# Fitting a minibinder to an acidic N-acetyltransferase surface

How does a small protein grip a surface where greasy side chains lie among negative charges? The site on this N-acetyltransferase from Phyllobacteriaceae mixes tryptophans and aliphatic residues with aspartates and a glutamate. A binder has to cover the nonpolar part without stripping water from acids it cannot pair with.

The target sequence, possibly one domain of the protein: MPEPETIRIDDLRDRPDRVPDVADRIWTAWWRDAGVSLEDLTALVHDGLGPSVVPSTFVAHRGERFAGTASIIAHDMDARPNYSPWVAAVWVEAEHRGCGVGSRLVRHVSDFAFAAGITRLYLYCEPSKASFYEGLGWLRIEADVEGNDIFVLDA

The starting 69-residue binder: SETPPARLLEALVESIAADEEADDDEIERRIRRTVREHGDRDMRRLLNSWYVEIVERQVARAREERRRQ

The two are predicted to dock like this:
Amino acid sequence: MPEPETIRIDDLRDRPDRVPDVADRIWTAWWRDAGVSLEDLTALVHDGLGPSVVPSTFVAHRGERFAGTASIIAHDMDARPNYSPWVAAVWVEAEHRGCGVGSRLVRHVSDFAFAAGITRLYLYCEPSKASFYEGLGWLRIEADVEGNDIFVLDA
Amino acid sequence: SETPPARLLEALVESIAADEEADDDEIERRIRRTVREHGDRDMRRLLNSWYVEIVERQVARAREERRRQ
Repeated sequence: MPEPETIRIDDLRDRPDRVPDVADRIWTAWWRDAGVSLEDLTALVHDGLGPSVVPSTFVAHRGERFAGTASIIAHDMDARPNYSPWVAAVWVEAEHRGCGVGSRLVRHVSDFAFAAGITRLYLYCEPSKASFYEGLGWLRIEADVEGNDIFVLDA
Repeated sequence: SETPPARLLEALVESIAADEEADDDEIERRIRRTVREHGDRDMRRLLNSWYVEIVERQVARAREERRRQ
């Protein structure tokens, strides 16, 4: 029997060849209709590869195929400027959904942040995604902030 | 009334670029205010650290272009 393909999570700093894939997926999912150019978003993702813990971006592979991405950023909700930092831009390729890629990305990002001394992470999502994050141990602290729920994870 | 996101971004960048005295803190404040007051619900959900940095890049380019003209 063939073994299932393993999921590997890499810091994008160690795989800068994946910057175009990350930028393309994030842009297509969230930014194209806002008038943001793919070029500007690509440059931003590239510039986020500096030494600071925040921002950071991670990529998932199954075998040698790009499978998804997730990031840590300083601010993700203007309505809550005092919450920082945030897990954001969680994206999983359609052909790799339902295989644990998303949960591996989110766990890796949180472990990375906590190892670096961050004590609380935030995220927001549509209510339809709430059970996914609750299953990973995230706790809903606010509901219906501009149509999204806010979750935390403590170290 | 709400402005389409791409037009809001264009107008925001042009307005800020015309004011070369605005520093980064003022630019960020204008971005947040404009999106809160004139953006639709979807646009307001995009207002994050990345959006602010993208606008700042566009302002810098627009300022450079205006100086050449």

Every structure and effect here is a prediction, and nothing rests on measured binding. Each round mutates the running best and is compared with it, and mutations carry forward only where stated.

## The aromatic patch and the loop beside it

Round 1 makes Y51E, and the predicted effect is strongly negative. The binder's Tyr51, in helix 4, lies against the target's Trp31, while the mutant has no reliable docked position. Glutamate probably makes a poor substitute because it removes a ring and brings negative charge to an acidic site.

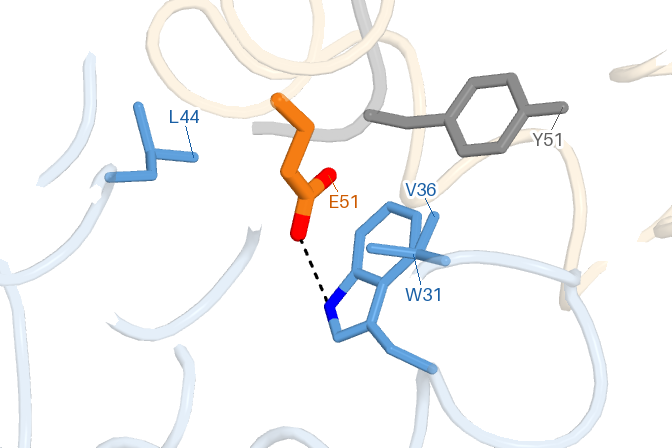
Y51E near the target's Trp31, Val36 and Leu44, with the old side chain gray, the new one orange and target residues blue. The close-ups each come from a single predicted structure, whose polar contacts are dashed; some don't hold up in repeat predictions, and the text doesn't count them.

In round 2, L46T+L47Q has a negative predicted effect. At the end of binder helix 3, Leu46 covers the target's Trp30 and Trp31, whereas threonine meets Ala34 instead. In the following loop, Leu47 rests on the target's Asp78, which glutamine only grazes. Lost nonpolar packing is a plausible cause, though either mutation could be responsible.

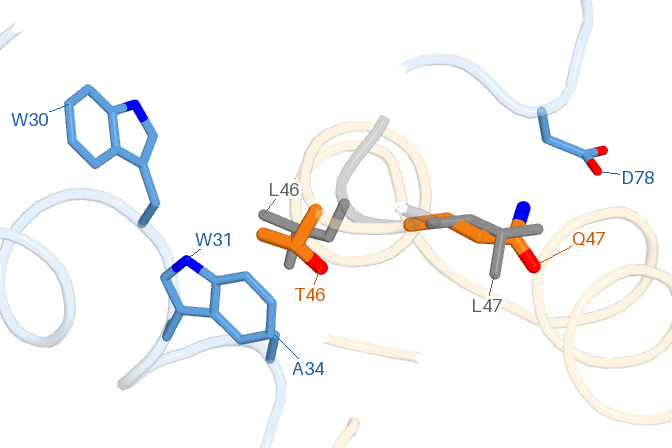
L46T+L47Q with the target's Trp30, Trp31, Ala34 and Asp78.

Round 3 tries N48R, with a large negative predicted effect. The binder's loop residue Asn48 fits against the target's Trp31 and Ile73 and hydrogen-bonds to Asp76. With arginine, the complex cannot be modelled with confidence. Its charge suits an aspartate, but its length probably does not suit this space.

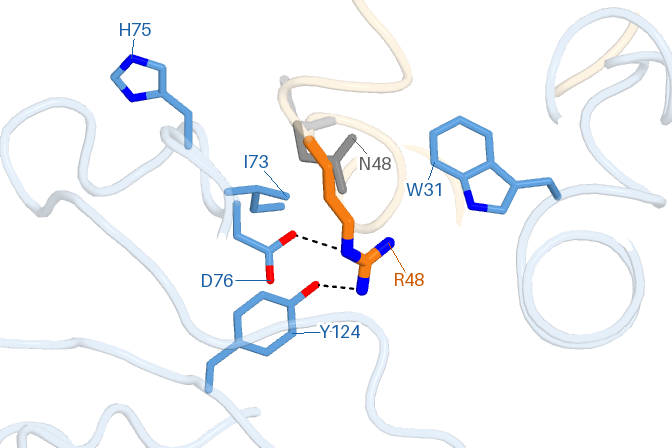
N48R among the target's Trp31, Ile73, His75, Asp76 and Tyr124.

## Helices 2 and 4

For R36D in round 4, the predicted effect is strongly negative. Arg36, on binder helix 2, forms a salt bridge with the target's Asp78, and the mutant has no dependable pose. Reversing the charge likely turns attraction into repulsion.

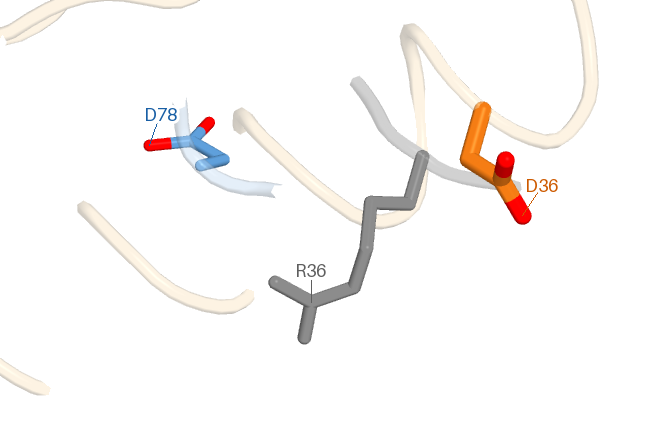
R36D beside the target's Asp78.

Round 5 brings E53D, and the predicted effect is neutral. Both acids at this helix 4 position touch the target's Leu44. Shortening the side chain while keeping its charge seems to matter little.

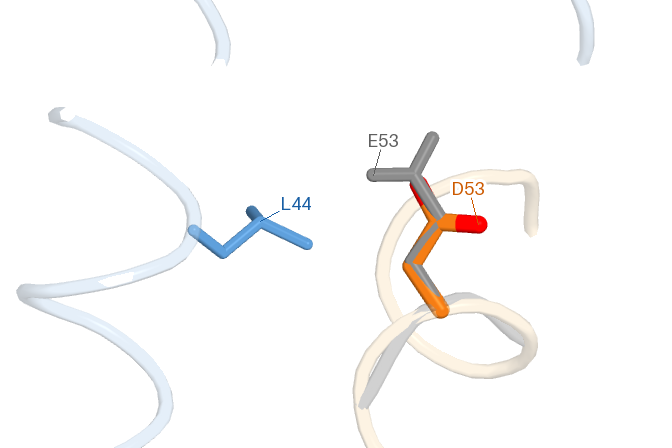
E53D beside the target's Leu44.

The predicted effect of R36I+Q58D, in round 6, is heavily negative, and the binder's placement becomes uncertain. Isoleucine cannot keep Arg36's salt bridge to the target's Asp78. On helix 4, Gln58 hydrogen-bonds to the target's Asp40, so aspartate there would set acid against acid. Either change could do the damage.

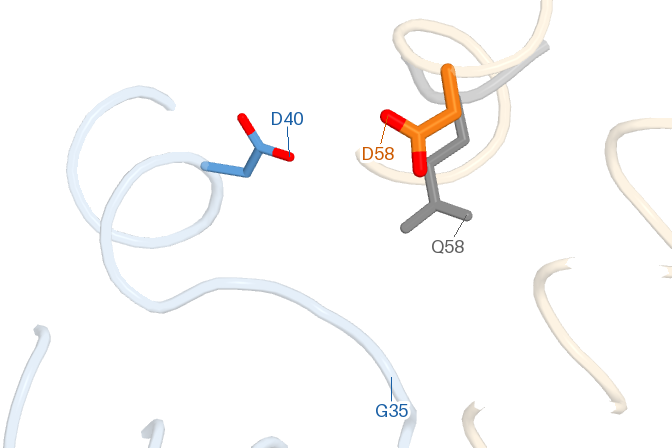
Q58D near the target's Gly35 and Asp40.

## The connecting loop and helix 1

Round 7 introduces L47F, whose predicted effect is negative. Phenylalanine lies on the target's Asp78 as leucine does, but the binder's Arg45 loses its hydrogen bond to the backbone of the target's Glu146. The larger ring may disturb the end of helix 3.

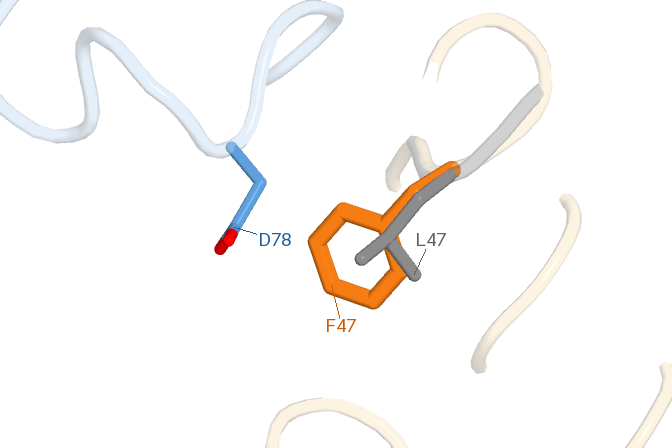
L47F beside the target's Asp78.

In round 8, L9M+S49R gives a strongly negative predicted effect. Leu9, on binder helix 1, touches the target's Gly35 and Val36. Ser49 opens helix 4 and hydrogen-bonds to the backbone of the target's His75, partly through its own backbone. No convincing complex emerges for the mutant. Arginine may be too bulky for so close an approach, but this round cannot separate the mutations.

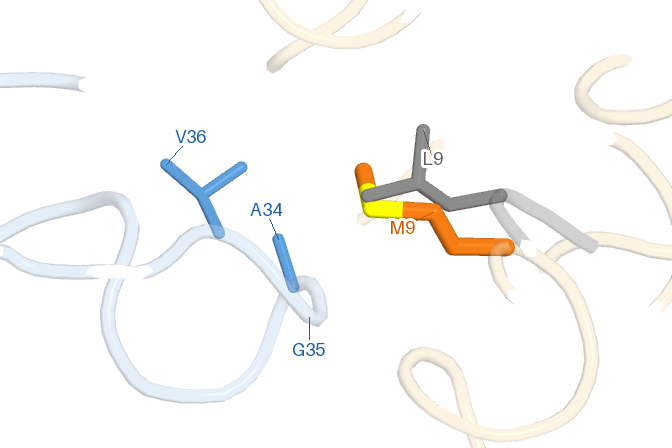
L9M near the target's Ala34, Gly35 and Val36.

P5V, in round 9, leaves the prediction essentially unchanged. Valine takes over proline's contact between helix 1 and the target's Ala34. The binder's Thr3 gains a hydrogen bond to the target's Asp33 backbone and its Arg41 reaches the target's Glu146, while its Leu46 leaves Trp30. These shifts bring no net benefit.

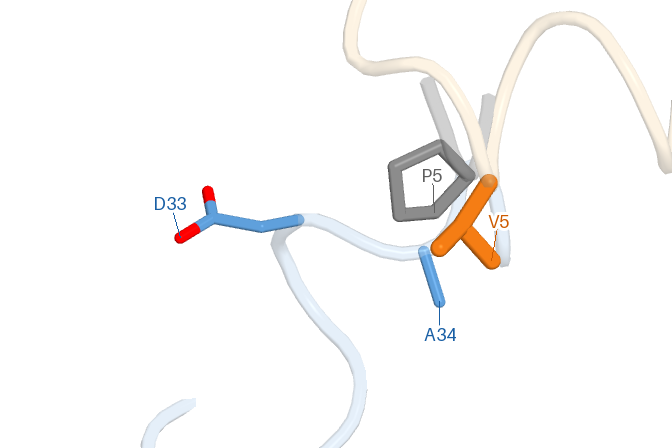
P5V near the target's Asp33 and Ala34.

Round 10 makes L9I, and the predicted effect is negative. Leucine sits on the target's Gly35 and Val36, but isoleucine only brushes Ala34 and Gly35. Branching next to the backbone probably limits its reach. New contacts from the binder's Pro5 to the target's Asp33, and from its Tyr51 to Ala34, do not compensate.

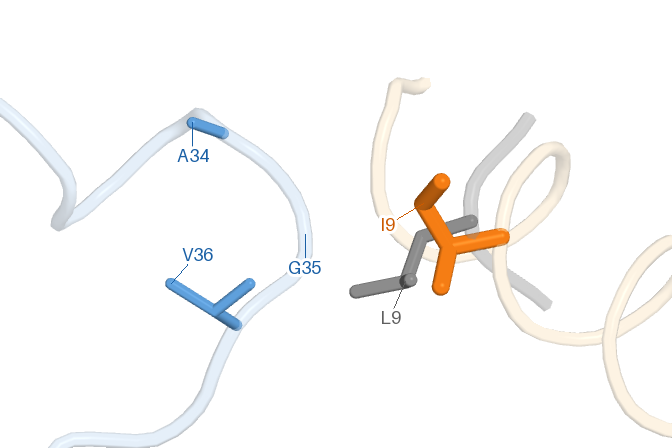
L9I near the target's Ala34, Gly35 and Val36.

With E10R in round 11, the predicted effect is positive, and the mutant becomes the running best. Neither residue at this helix 1 position keeps contact with the target. The binder's Thr3 and Arg41 gain the contacts seen in round 9, while its Leu9, Leu46 and Glu53 lose their packing on the target's Val36, Trp30 and Leu44, respectively. Since similar shifts were neutral before, the contacts do not explain the result. A more positive binder may simply suit an acidic target at a distance.

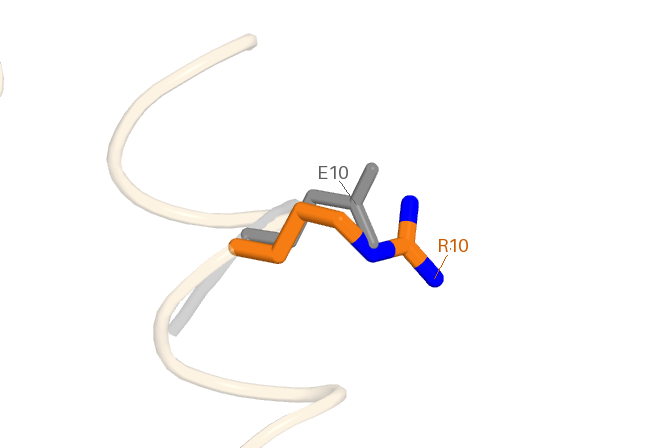
E10R, with no target residue close enough to be drawn.

## The charged rim

Round 12 combines R41L+R44I, for a large negative predicted effect. On binder helix 3, Arg41 leans on the target's Glu146 and Arg44 forms a salt bridge with it. The mutant finds no trustworthy binding position, plausibly because nonpolar side chains leave that acid without its positive partners.

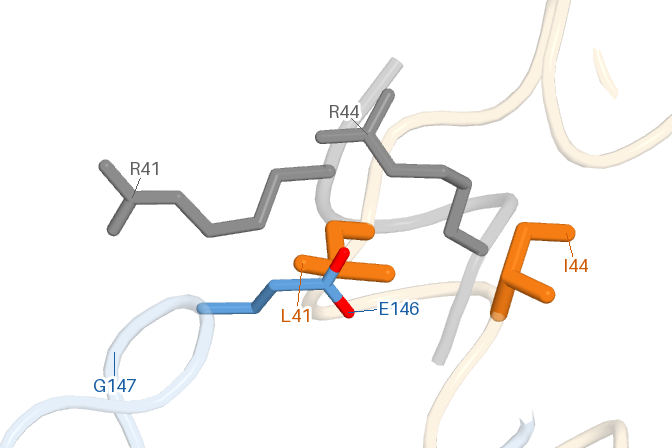
R41L+R44I, laid onto the earlier design's pose, near the target's Glu146 and Gly147.

In round 13, the predicted effect of L47R+R61H is strongly negative. The binder's Arg47 keeps the contact with the target's Asp78 and adds a salt bridge to Glu146. On helix 4, however, Arg61's salt bridge to the target's Asp40 gives way to a faint touch from the shorter, mostly uncharged histidine. The cost could arise at either position, and a new salt bridge is evidently no guarantee of improvement.

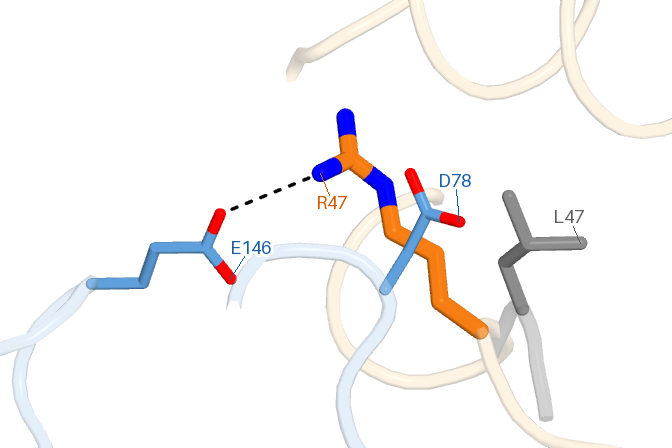
L47R with the target's Asp78 and Glu146.

## Helix 4 and its neighbors

Round 14 tests Q58L, and the predicted effect is positive, making this the running best. The binder gives up Gln58's hydrogen bond to the target's Asp40, which leucine scarcely touches. No new contact accounts for the gain. Leucine may favor the helix, and an exposed hydrogen bond may be worth little when water can replace it.

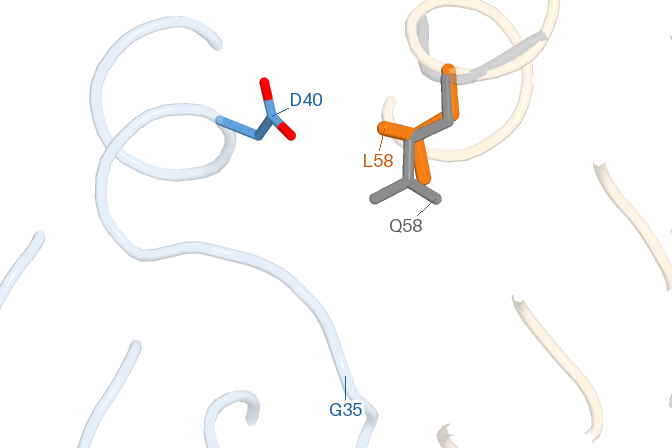
Q58L near the target's Gly35 and Asp40.

L9M+I54L follows in round 15 with a positive predicted effect, and both mutations join the running best. The binder's Met9 contacts the target's Val36, where Leu9 had come to touch only Gly35. On helix 4, Leu54 keeps isoleucine's contacts with the target's Trp31, Val36 and Leu44 and extends to Asp40 and Leu41. The binder's Arg57 also meets the target's Ala43, while its Arg45 loses a backbone hydrogen bond to Tyr124. Better filling of the nonpolar patch is a reasonable explanation, although neither mutation can be credited alone.

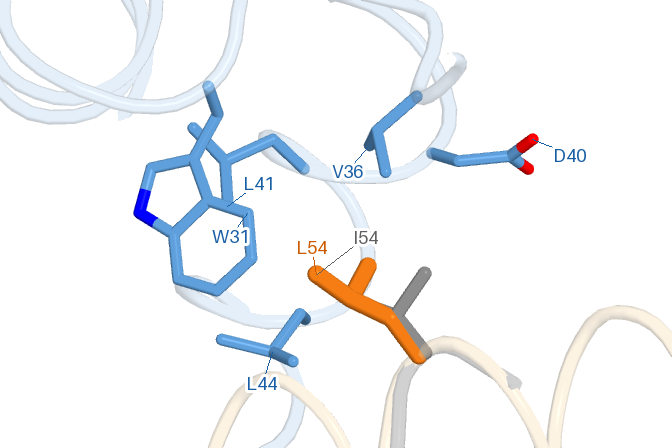
I54L among the target's Trp31, Val36, Asp40, Leu41 and Leu44.

## Helix 3, the loop and the tryptophan contacts

For R44Q+L46I in round 16, the predicted effect is sharply negative. The binder's Ile46 still touches the target's Trp31, and its Arg45 regains the bond to Tyr124, but Gln44 hardly reaches the target's Glu146. The lost salt bridge is the visible suspect, though isoleucine's branching may also suit the helix end poorly.

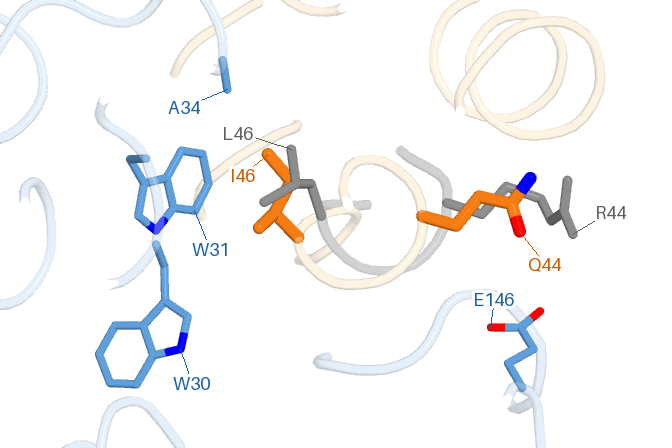
R44Q+L46I with the target's Trp30, Trp31, Ala34 and Glu146.

Round 17 makes L47N, with a negative predicted effect. Asparagine preserves the contact with the target's Asp78. The binder's Arg45 recovers its bond to the target's Tyr124 but loses the one to the Glu146 backbone, as it did with L47F. Leucine's particular shape may help position this turn.

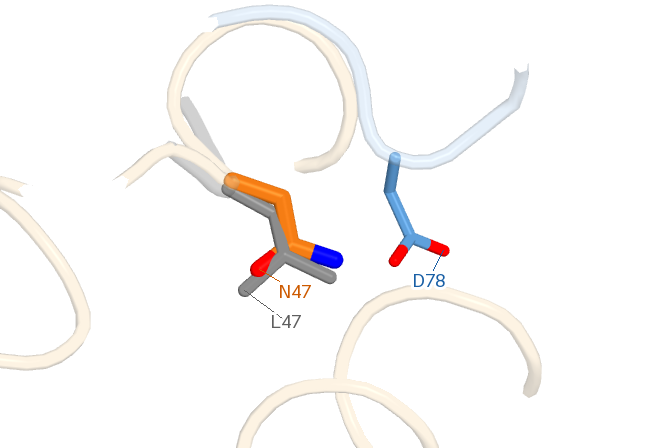
L47N beside the target's Asp78.

In round 18, Y51F+E53V produces a large negative predicted effect. The binder's Phe51 stays on the target's Trp31, Val53 sits closer against Leu44 than glutamate did, and Leu46 regains Trp30. Yet the binder's Met9 leaves the target's Val36, and its Arg41 and Arg45 lose their hold on Glu146. Losing the tyrosine hydroxyl or placing valine in a helix might shift the binder, but the local contacts do not say which.

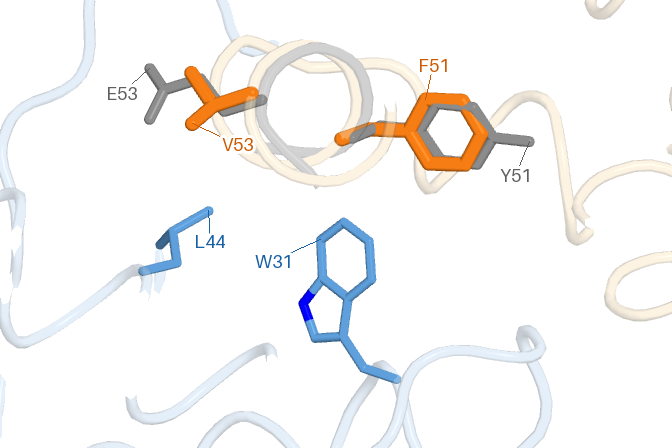
Y51F+E53V with the target's Trp31 and Leu44.

Round 19 tries N48Q, and the predicted effect is strongly negative. The binder's Asn48 touches the target's Ile73 and hydrogen-bonds to Asp76, whereas glutamine yields no credible pose. The amide is the same and only a methylene is added, which suggests, as N48R did, that length is critical.

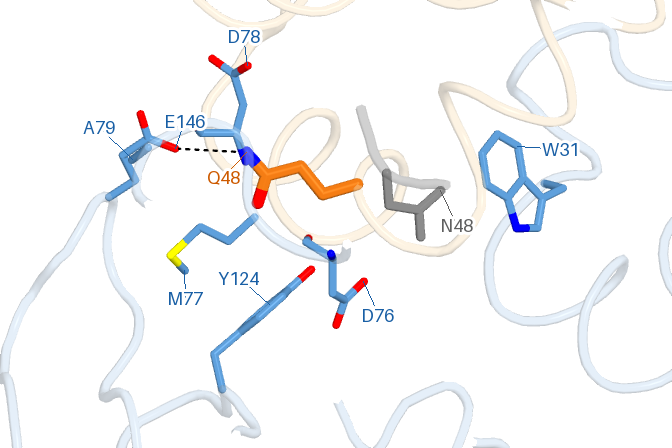
N48Q among the target's Trp31, Asp76, Met77, Asp78, Ala79, Tyr124 and Glu146.

## What this surface asks of a binder

The best design overall carries L9M+E10R+I54L+Q58L. Its predicted advantage over the start is large, and its interface is modelled with confidence.

Its sequence: SETPPARLMRALVESIAADEEADDDEIERRIRRTVREHGDRDMRRLLNSWYVELVERLVARAREERRRQ

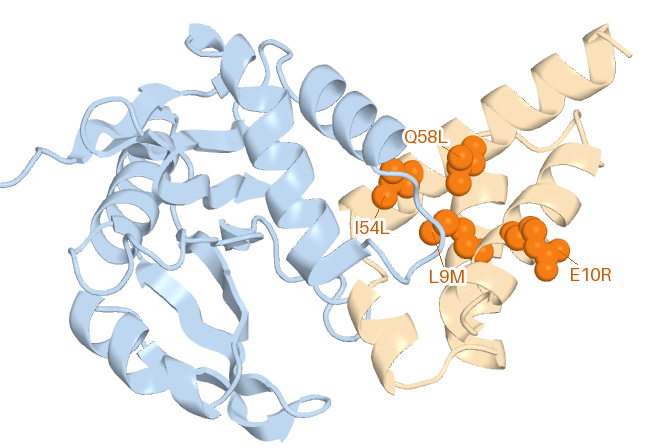
The whole final complex, with the target pale blue, the binder pale orange and side chains that differ from the start as orange spheres.

The predictions favor a nonpolar center. The binder's Trp50, never mutated here, nestles among the target's Ile26, Trp31, Leu44, Ser71, Ile73 and Ala89. Binder residues Leu46, Tyr51 and Leu54 also cover Trp31, and Met9 reaches Val36. Alongside them, the models prefer leucine at binder position 47 and the short Asn48 facing the target's Asp76, with Ser49 close to the His75 backbone.

Around that center, the favored design meets acids with arginines. The binder's Arg32 and Arg36 pair with the target's Asp78, its Arg41, Arg44 and Arg45 gather at Glu146, its Arg57 pairs with Asp47, and its Arg61 with Asp40. Arginine at binder position 10 and leucine at 58 are also preferred, with little or no direct contact, while positions 5 and 53 tolerate valine and aspartate, respectively.

The predictions argue against acids at binder positions 36 and 51, isoleucine at 9 and longer side chains at 48. They also discourage removing the arginines that face the target's acids, although most of that evidence comes from paired mutations.